Researcher: The target is a polymerase beta nucleotidyltransferase domain-containing protein from Roseobacteraceae: MTRFEVLLEQRRQLHLKAAMAAWQTIHAQLASKGIEHELFGSLAKGDFREHSDIDLMILGKLTWEERAMVRRIAEDTASNAQVALDLFFAEDFNEKKILALLEH

The starting design is a 67-residue minibinder: MSSEARSAILAIIRAFALIRRGVSRLSDRQVDRAITIFEYALENDILGGETRRRAERGLRRLRRRRR

Here is the predicted structure of the unmutated complex.
């Protein structure tokens, strides 16, 4: 491994550390408020790259105020860590229709 | 959430991730795949609320990129 390749790997590891720290902060804050959530995508699978997003699914049904609070927590934390975040709400996915299509 | 539903949701989420990269950076194959995923999801009422609106906006951007 060349010196340049070592420097590129060090940068990737720093970004991964920042993403993990941001995730842990978001997780702790959402958990403290009783908001069920799930990490997925590349960070969950361990193939996170420099331009990858934190992909976060919020479970259950949320009021408008709860959605706003979740967005503030997740987006501010990710922005402060300079990590991309994509936020999804499970109530927006129609699980019954998905399962019906897959059984076809 | 079942594992089968999770797999379909992951495909949709990856299509959103392609859009966040910038539609101009996508290959024609990536654009076509994302269009197919969003069209299927919207046509079959898989998405609702804000996520549906995001998908509709994303599909318009992909189609303009495709010309």
């Amino acid at each position: 491994m060349t010196r340049f390749e070592v420097l590129l790997e060090q940068r990737r590891q720093l970004h991964l550390k920042a993403a993990m720290a941001a995730w842990q902060t978001i997780h702790a804050q959402l958990a403290s408020k009783g908001i069920e959530h799930e990490l997925f995508g590349s960070l969950a699978k361990g193939d996170f790259r420099e331009h990858s997003d934190i992909d976060l699914m919020i479970l259950g049904k949320l009021t408008w105020e709860e959605r706003a609070m979740v967005r503030r927590i997740a987006e501010d934390t990710a922005s402060n860590a300079q990590v991309a975040l994509d936020l999804f709400f499970a109530e927006d996915f129609n699980e019954k229709k998905i399962l019906a299509l897959l059984e076809h | 959430m079942s594992s089968e539903a999770r797999s379909a949701i992951l495909a949709i989420i990856r299509a959103f991730a392609l859009i966040r990269r910038g539609v101009s950076r996508l290959s024609d194959r990536q654009v076509d795949r994302a269009i197919t995923i969003f069209e299927y999801a919207l046509e079959n009422d898989i998405l609702g609320g804000e996520t549906r609106r995001r998908a509709e906006r994303g599909l318009r951007r992909l189609r303009r990129r495709r010309r």

Where do they meet?

Modeller: The binder's first helix lies across a hydrophobic patch of target Phe40, Phe88, Phe93, Ile98 and Leu99. Its second helix reaches target Leu101, the following loop hydrogen-bonds to the backbone of target Asp92 and Asn94, and its third helix adds salt bridges. Every structure and binding effect described here is computed, not measured.

Researcher: What happens with binder Ser2 to Gln, Ile12 to Leu and Leu47 to Lys?

Modeller: The modelled interaction gets far weaker, so the starting design stays. No reliable placement emerges. Ile12 in the first helix and Leu47 in the loop both originally touch target Phe93. Putting a charge against that ring is a plausible cause, though the substitutions are not separated.

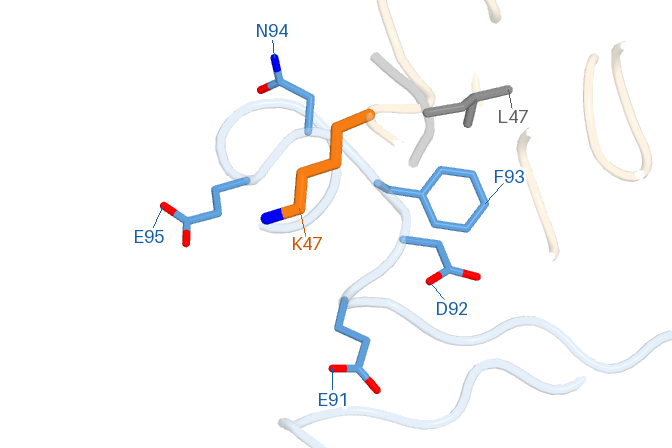
Binder Leu47 to Lys, with the old side chain gray, the new one orange, and target residues including Asp92, Phe93 and Asn94 blue. Only one of the repeated predictions is pictured each time, with dashes for its possible hydrogen bonds; some don't hold up in repeat predictions, and the text doesn't count them.

Researcher: And Tyr40 to Ile with Leu47 to Ile?

Modeller: This variant outperforms the start in silico and becomes the running best. Ile47 keeps a hydrocarbon against target Phe93, while Ile40 in the second helix only grazes target Leu101, where tyrosine rests firmly. The contacts do not explain the gain.

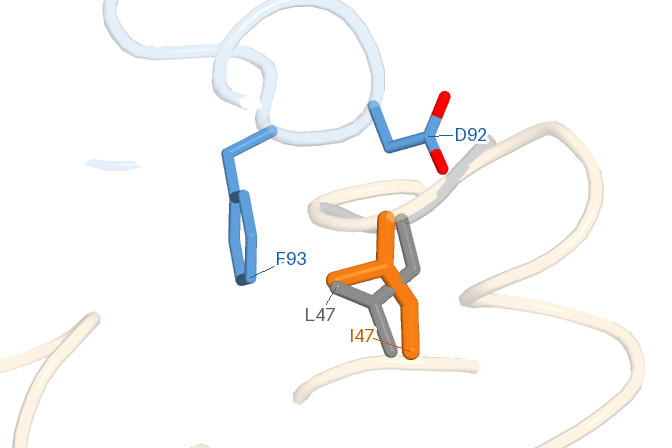
Binder Leu47 to Ile beside target Asp92 and Phe93.

Researcher: What about Glu4 to Arg, Ala8 to Val and Ile13 to Leu, along the first helix?

Modeller: The modelled interaction gets stronger, and all three carry forward. Arg4 hydrogen-bonds to the backbone of target Leu102 and pairs with target Glu103. Val8 fills space against target Ile98 and Leu102, and Leu13 adds target Met57 to its contacts with target Phe40 and Phe88. Complementary charge and fuller packing may both contribute.

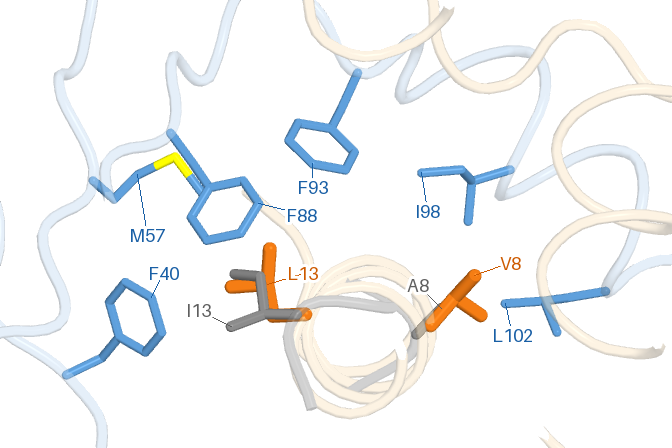
Binder Ile13 to Leu and Ala8 to Val among target Phe40, Met57, Phe88, Ile98 and Leu102.

Researcher: Ile37 to Thr and Asp45 to Gly?

Modeller: The prediction is about level, so the running best stands. Position 37, in the second helix, has no lasting target contact either way. Glycine removes the loop's salt bridge to target Lys97, suggesting that this pairing matters little.

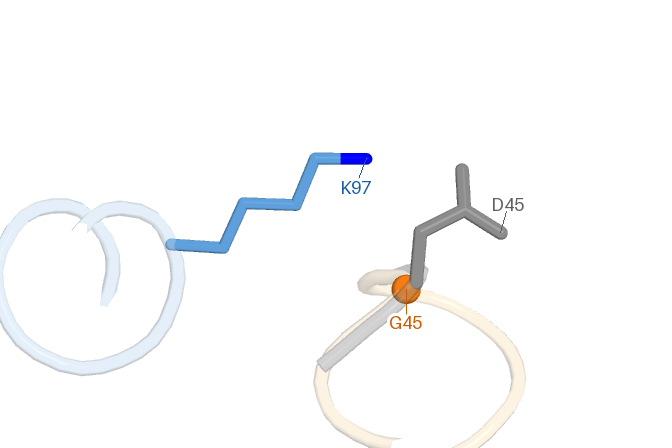
Binder Asp45 to Gly beside target Lys97.

Researcher: How do Ala5 to Val, Ile46 to Ala and Gly48 to Gln fare?

Modeller: They roughly tie in silico and are not kept. Val5 in the first helix adds target Ile98, and Gln48 in the loop hydrogen-bonds to the backbone of target Glu91. Ala46 gives up target Lys97 and Leu101, so gains and losses may cancel.

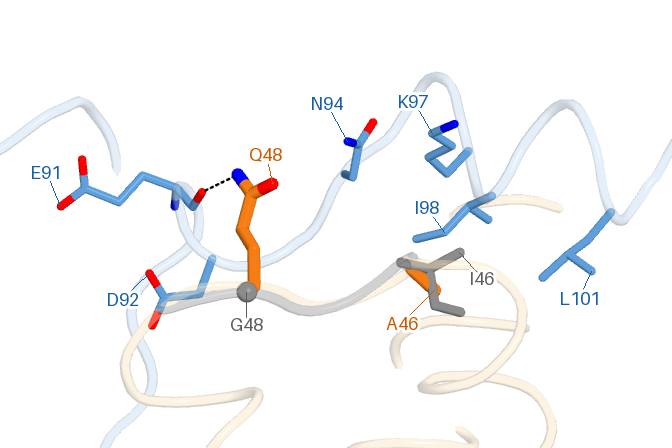
Binder Ile46 to Ala and Gly48 to Gln near target Glu91, Asp92, Asn94 and Ile98.

Researcher: And Ala5 to Val with Asp45 to Gly?

Modeller: The modelled interaction is essentially unchanged, and neither is adopted. Valine again reaches target Ile98, but the salt bridge to target Lys97 disappears, as do contacts between the binder's first two residues and target Glu95.

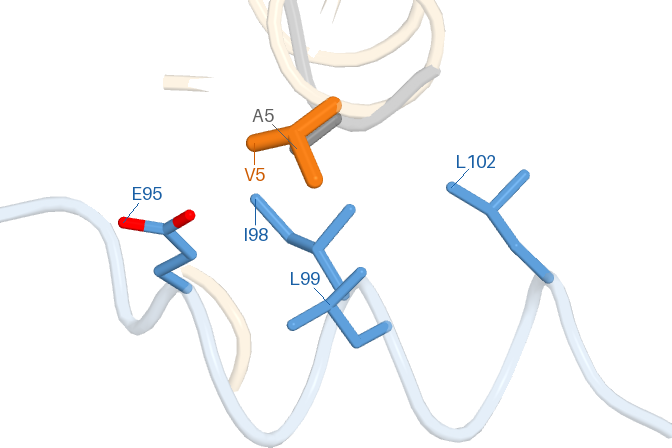
Binder Ala5 to Val near target Glu95, Ile98 and Leu99.

Researcher: What about Phe16 to Leu and Ile47 to Pro?

Modeller: This variant underperforms severely in silico and is dropped. It has no dependable pose to inspect. Leucine may cover target Phe88 less well than the first helix's Phe16, while proline could distort the loop at target Phe93.

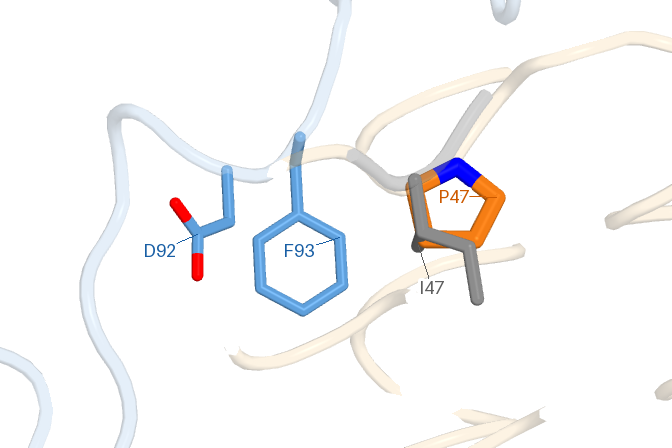
Binder Ile47 to Pro near target Asp92 and Phe93, with the variant overlaid on the earlier design's pose.

Researcher: Leu10 to Ala and Ile46 to Ala?

Modeller: The pair outperforms in silico, giving a new running best. Position 10 in the first helix has no persistent target contact just before or after the change. Ala46 keeps its backbone hydrogen bond to target Asn94 but sheds its packing, while binder Ile40 settles against target Leu101. Bulk at 46 seems dispensable, though the contacts leave the improvement unexplained.

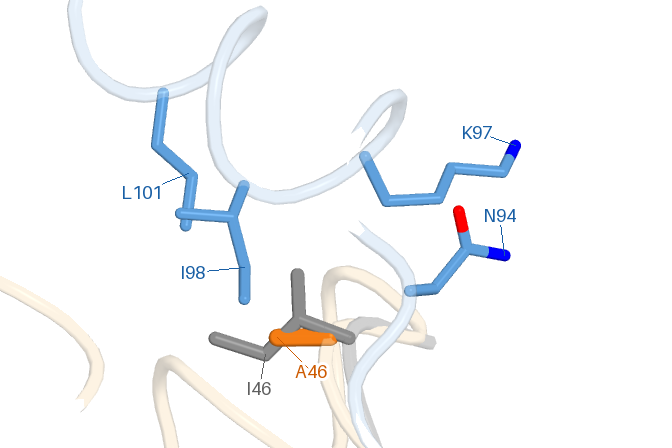
Binder Ile46 to Ala near target Asn94, Lys97, Ile98 and Leu101.

Researcher: What do Ala5 to Val and Gly48 to Glu do?

Modeller: They make little predicted difference and are left behind. Val5 adds target Ile98 and Glu48 hydrogen-bonds to target Asn94, while binder Ser2 loses its bond to target Glu95. New contacts need not mean a net gain.

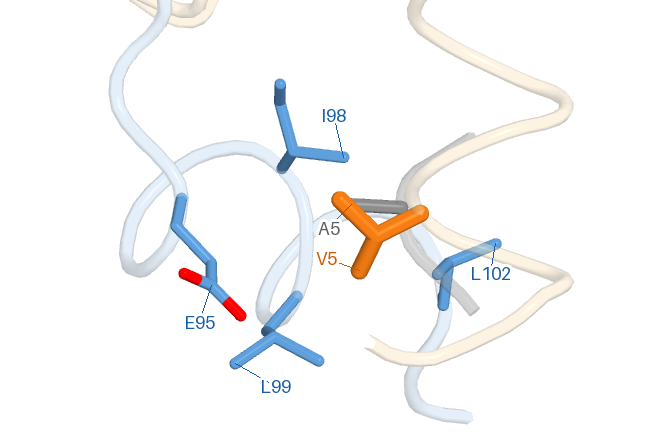
Binder Ala5 to Val beside target Ile98, Leu99 and Leu102.

Researcher: Ala5 to Lys, Ala17 to Val and Ala46 to Gln?

Modeller: The modelled interaction gets much weaker, so the alanines stay. Longer polar chains might fit poorly at 5, by target Leu99, or at 46, by target Asn94; Ala17 in the first helix has no regular partner. Without a trustworthy pose, that is conjecture.

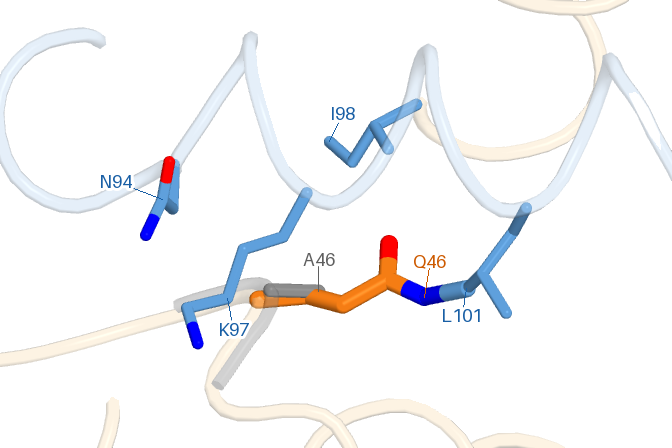
Binder Ala46 to Gln with target Asn94, Lys97, Ile98 and Leu101.

Researcher: How about Leu13 to Trp and Gly48 to Asn?

Modeller: In silico this underperforms by a wide margin and is discarded. Trp13 retains target Phe88 but loses target Phe40 and Met57, whereas Asn48 preserves the backbone bond to target Asp92. The indole is probably too large for leucine's niche.

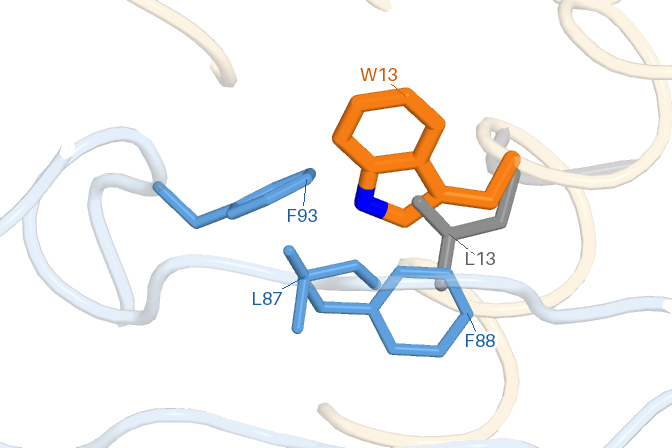
Binder Leu13 to Trp near target Leu87, Phe88 and Phe93, with the old binder overlaid on the new pose.

Researcher: Asn44 to Ser, Asp45 to Gln and Gly49 to His?

Modeller: The result is a far weaker modelled interaction, and none is kept. Ser44, ending the second helix, still meets target Leu101, and Gln45 still meets target Lys97. However, binder Thr51 loses its backbone bond to target Asp92, and binder Glu50 sits near that same negative charge. Replacing the flexible glycine may reshape the turn into the third helix.

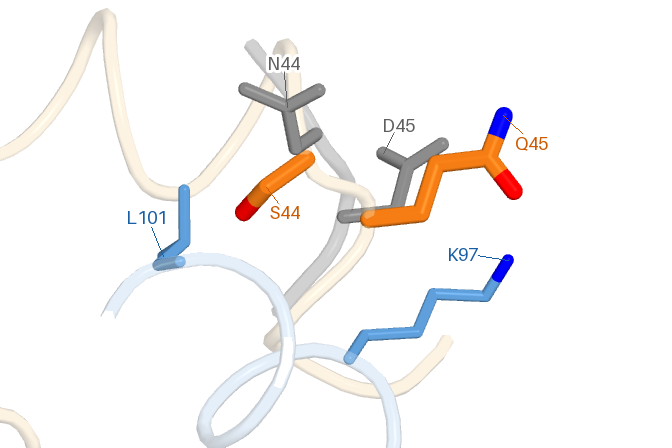
Binder Asp45 to Gln and Asn44 to Ser beside target Lys97 and Leu101.

Researcher: And Val8 to Thr, Leu13 to Tyr and Ala17 to Ser?

Modeller: They underperform heavily in silico, leaving the running best in place. Thr8 keeps valine's partners, Tyr13 adds target Phe93, and Ser17 hydrogen-bonds to target Asp53. Yet binder Arg54 loses its salt bridge to target Asp86 and its contact with target Phe88. Burying hydroxyls at 8 and 13 may also be costly.

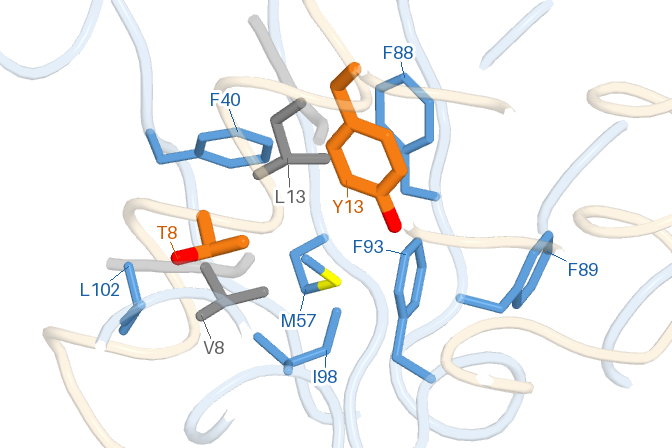
Binder Leu13 to Tyr and Val8 to Thr among target Phe40, Met57, Phe88, Phe93 and Ile98.

Researcher: Ser7 to Glu and Arg20 to Tyr, both in the first helix?

Modeller: The modelled interaction weakens sharply, and the variant is set aside. Position 7 has no stable target partner in either form. Arg20 forms salt bridges with target Asp53, Asp55 and Asp86, whereas tyrosine merely rests on target Ala84. Losing the positive charge at this acidic cluster is the likely cause.

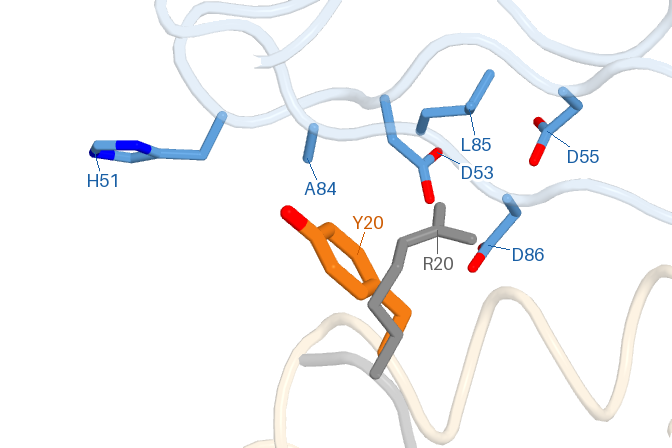
Binder Arg20 to Tyr near target Asp53, Asp55, Ala84 and Asp86.

Researcher: What about Ile9 to Val and Arg21 to Ile, in the same helix?

Modeller: Predicted binding holds about steady, so nothing is carried forward. The shorter Val9 loses target Ile98 but keeps target Phe93, which may suffice. Neither residue at 21 consistently engages the target.

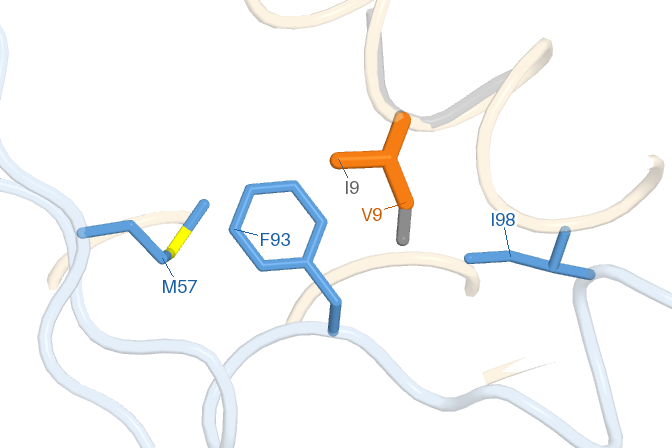
Binder Ile9 to Val near target Met57, Phe93 and Ile98.

Researcher: Ala5 to Leu and Asn44 to Asp?

Modeller: This underperforms in silico and is not retained. Leu5 trades target Leu99 for target Glu95 and Ile98, while Asp44 stays against target Leu101. Binder Ser2 and Asp45 lose their contacts. Leucine's bulk may shift the helix, or the new charge may suit its hydrophobic neighbour poorly.

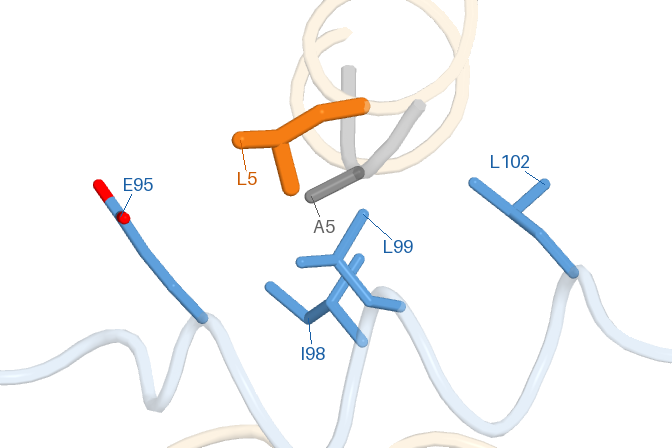
Binder Ala5 to Leu near target Glu95, Ile98 and Leu99.

Researcher: And Ile9 to Leu with Ala17 to Lys?

Modeller: The variant roughly matches the running best in silico and does not replace it. Lys17 gains a salt bridge to target Asp55, perhaps offset as Leu9 leaves target Ile98 and binder Ile12 leaves target Phe93.

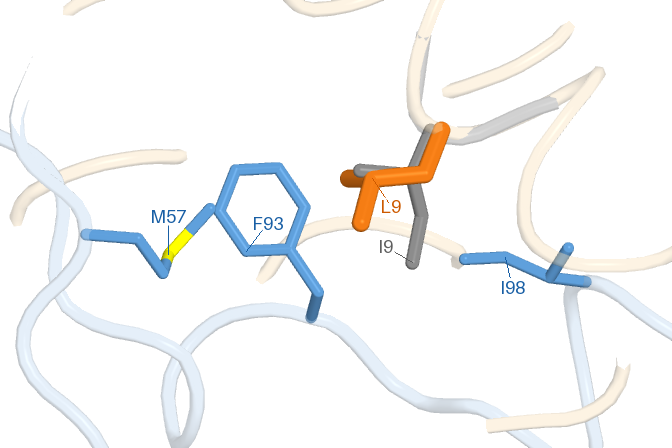
Binder Ile9 to Leu near target Met57, Phe93 and Ile98.

Researcher: Which design is best overall?

Modeller: The one combining Glu4 to Arg, Ala8 to Val, Leu10 to Ala, Ile13 to Leu, Tyr40 to Ile, Ile46 to Ala and Leu47 to Ile. It far outperforms the start in silico, with a confidently predicted interface. Its sequence is: MSSRARSVIAAILRAFALIRRGVSRLSDRQVDRAITIFEIALENDAIGGETRRRAERGLRRLRRRRR

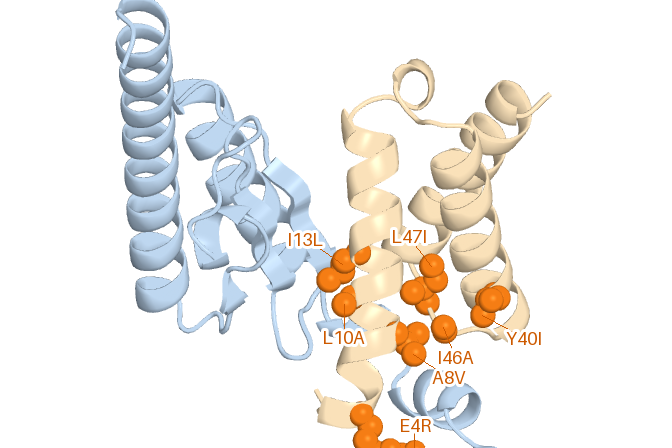
The whole final complex, with the target pale blue, the binder pale orange and side chains that differ from the start as orange spheres.

Researcher: What does this target want from a binder?

Modeller: The predictions favor a closely fitted hydrophobic face: binder Val8, Ile9, Ile12, Leu13, Phe16 and Ile47 over target Phe40, Met57, Phe88, Phe93, Ile98 and Leu102. Around it, they favor matched charges, with binder Arg20 at the target's aspartate cluster, Arg54 at target Asp86, and Glu50 at target Arg67 and Arg71. Binder positions 46 and 48 hold target Asn94 and Asp92 through the backbone, so alanine and glycine suffice.

Because substitutions come in groups, individual warnings are inferences. The predictions suggest avoiding large aromatics at binder position 13, lysine or proline at 47, anything larger than valine at 5, replacement of Gly49, and loss of the positive charge at 20.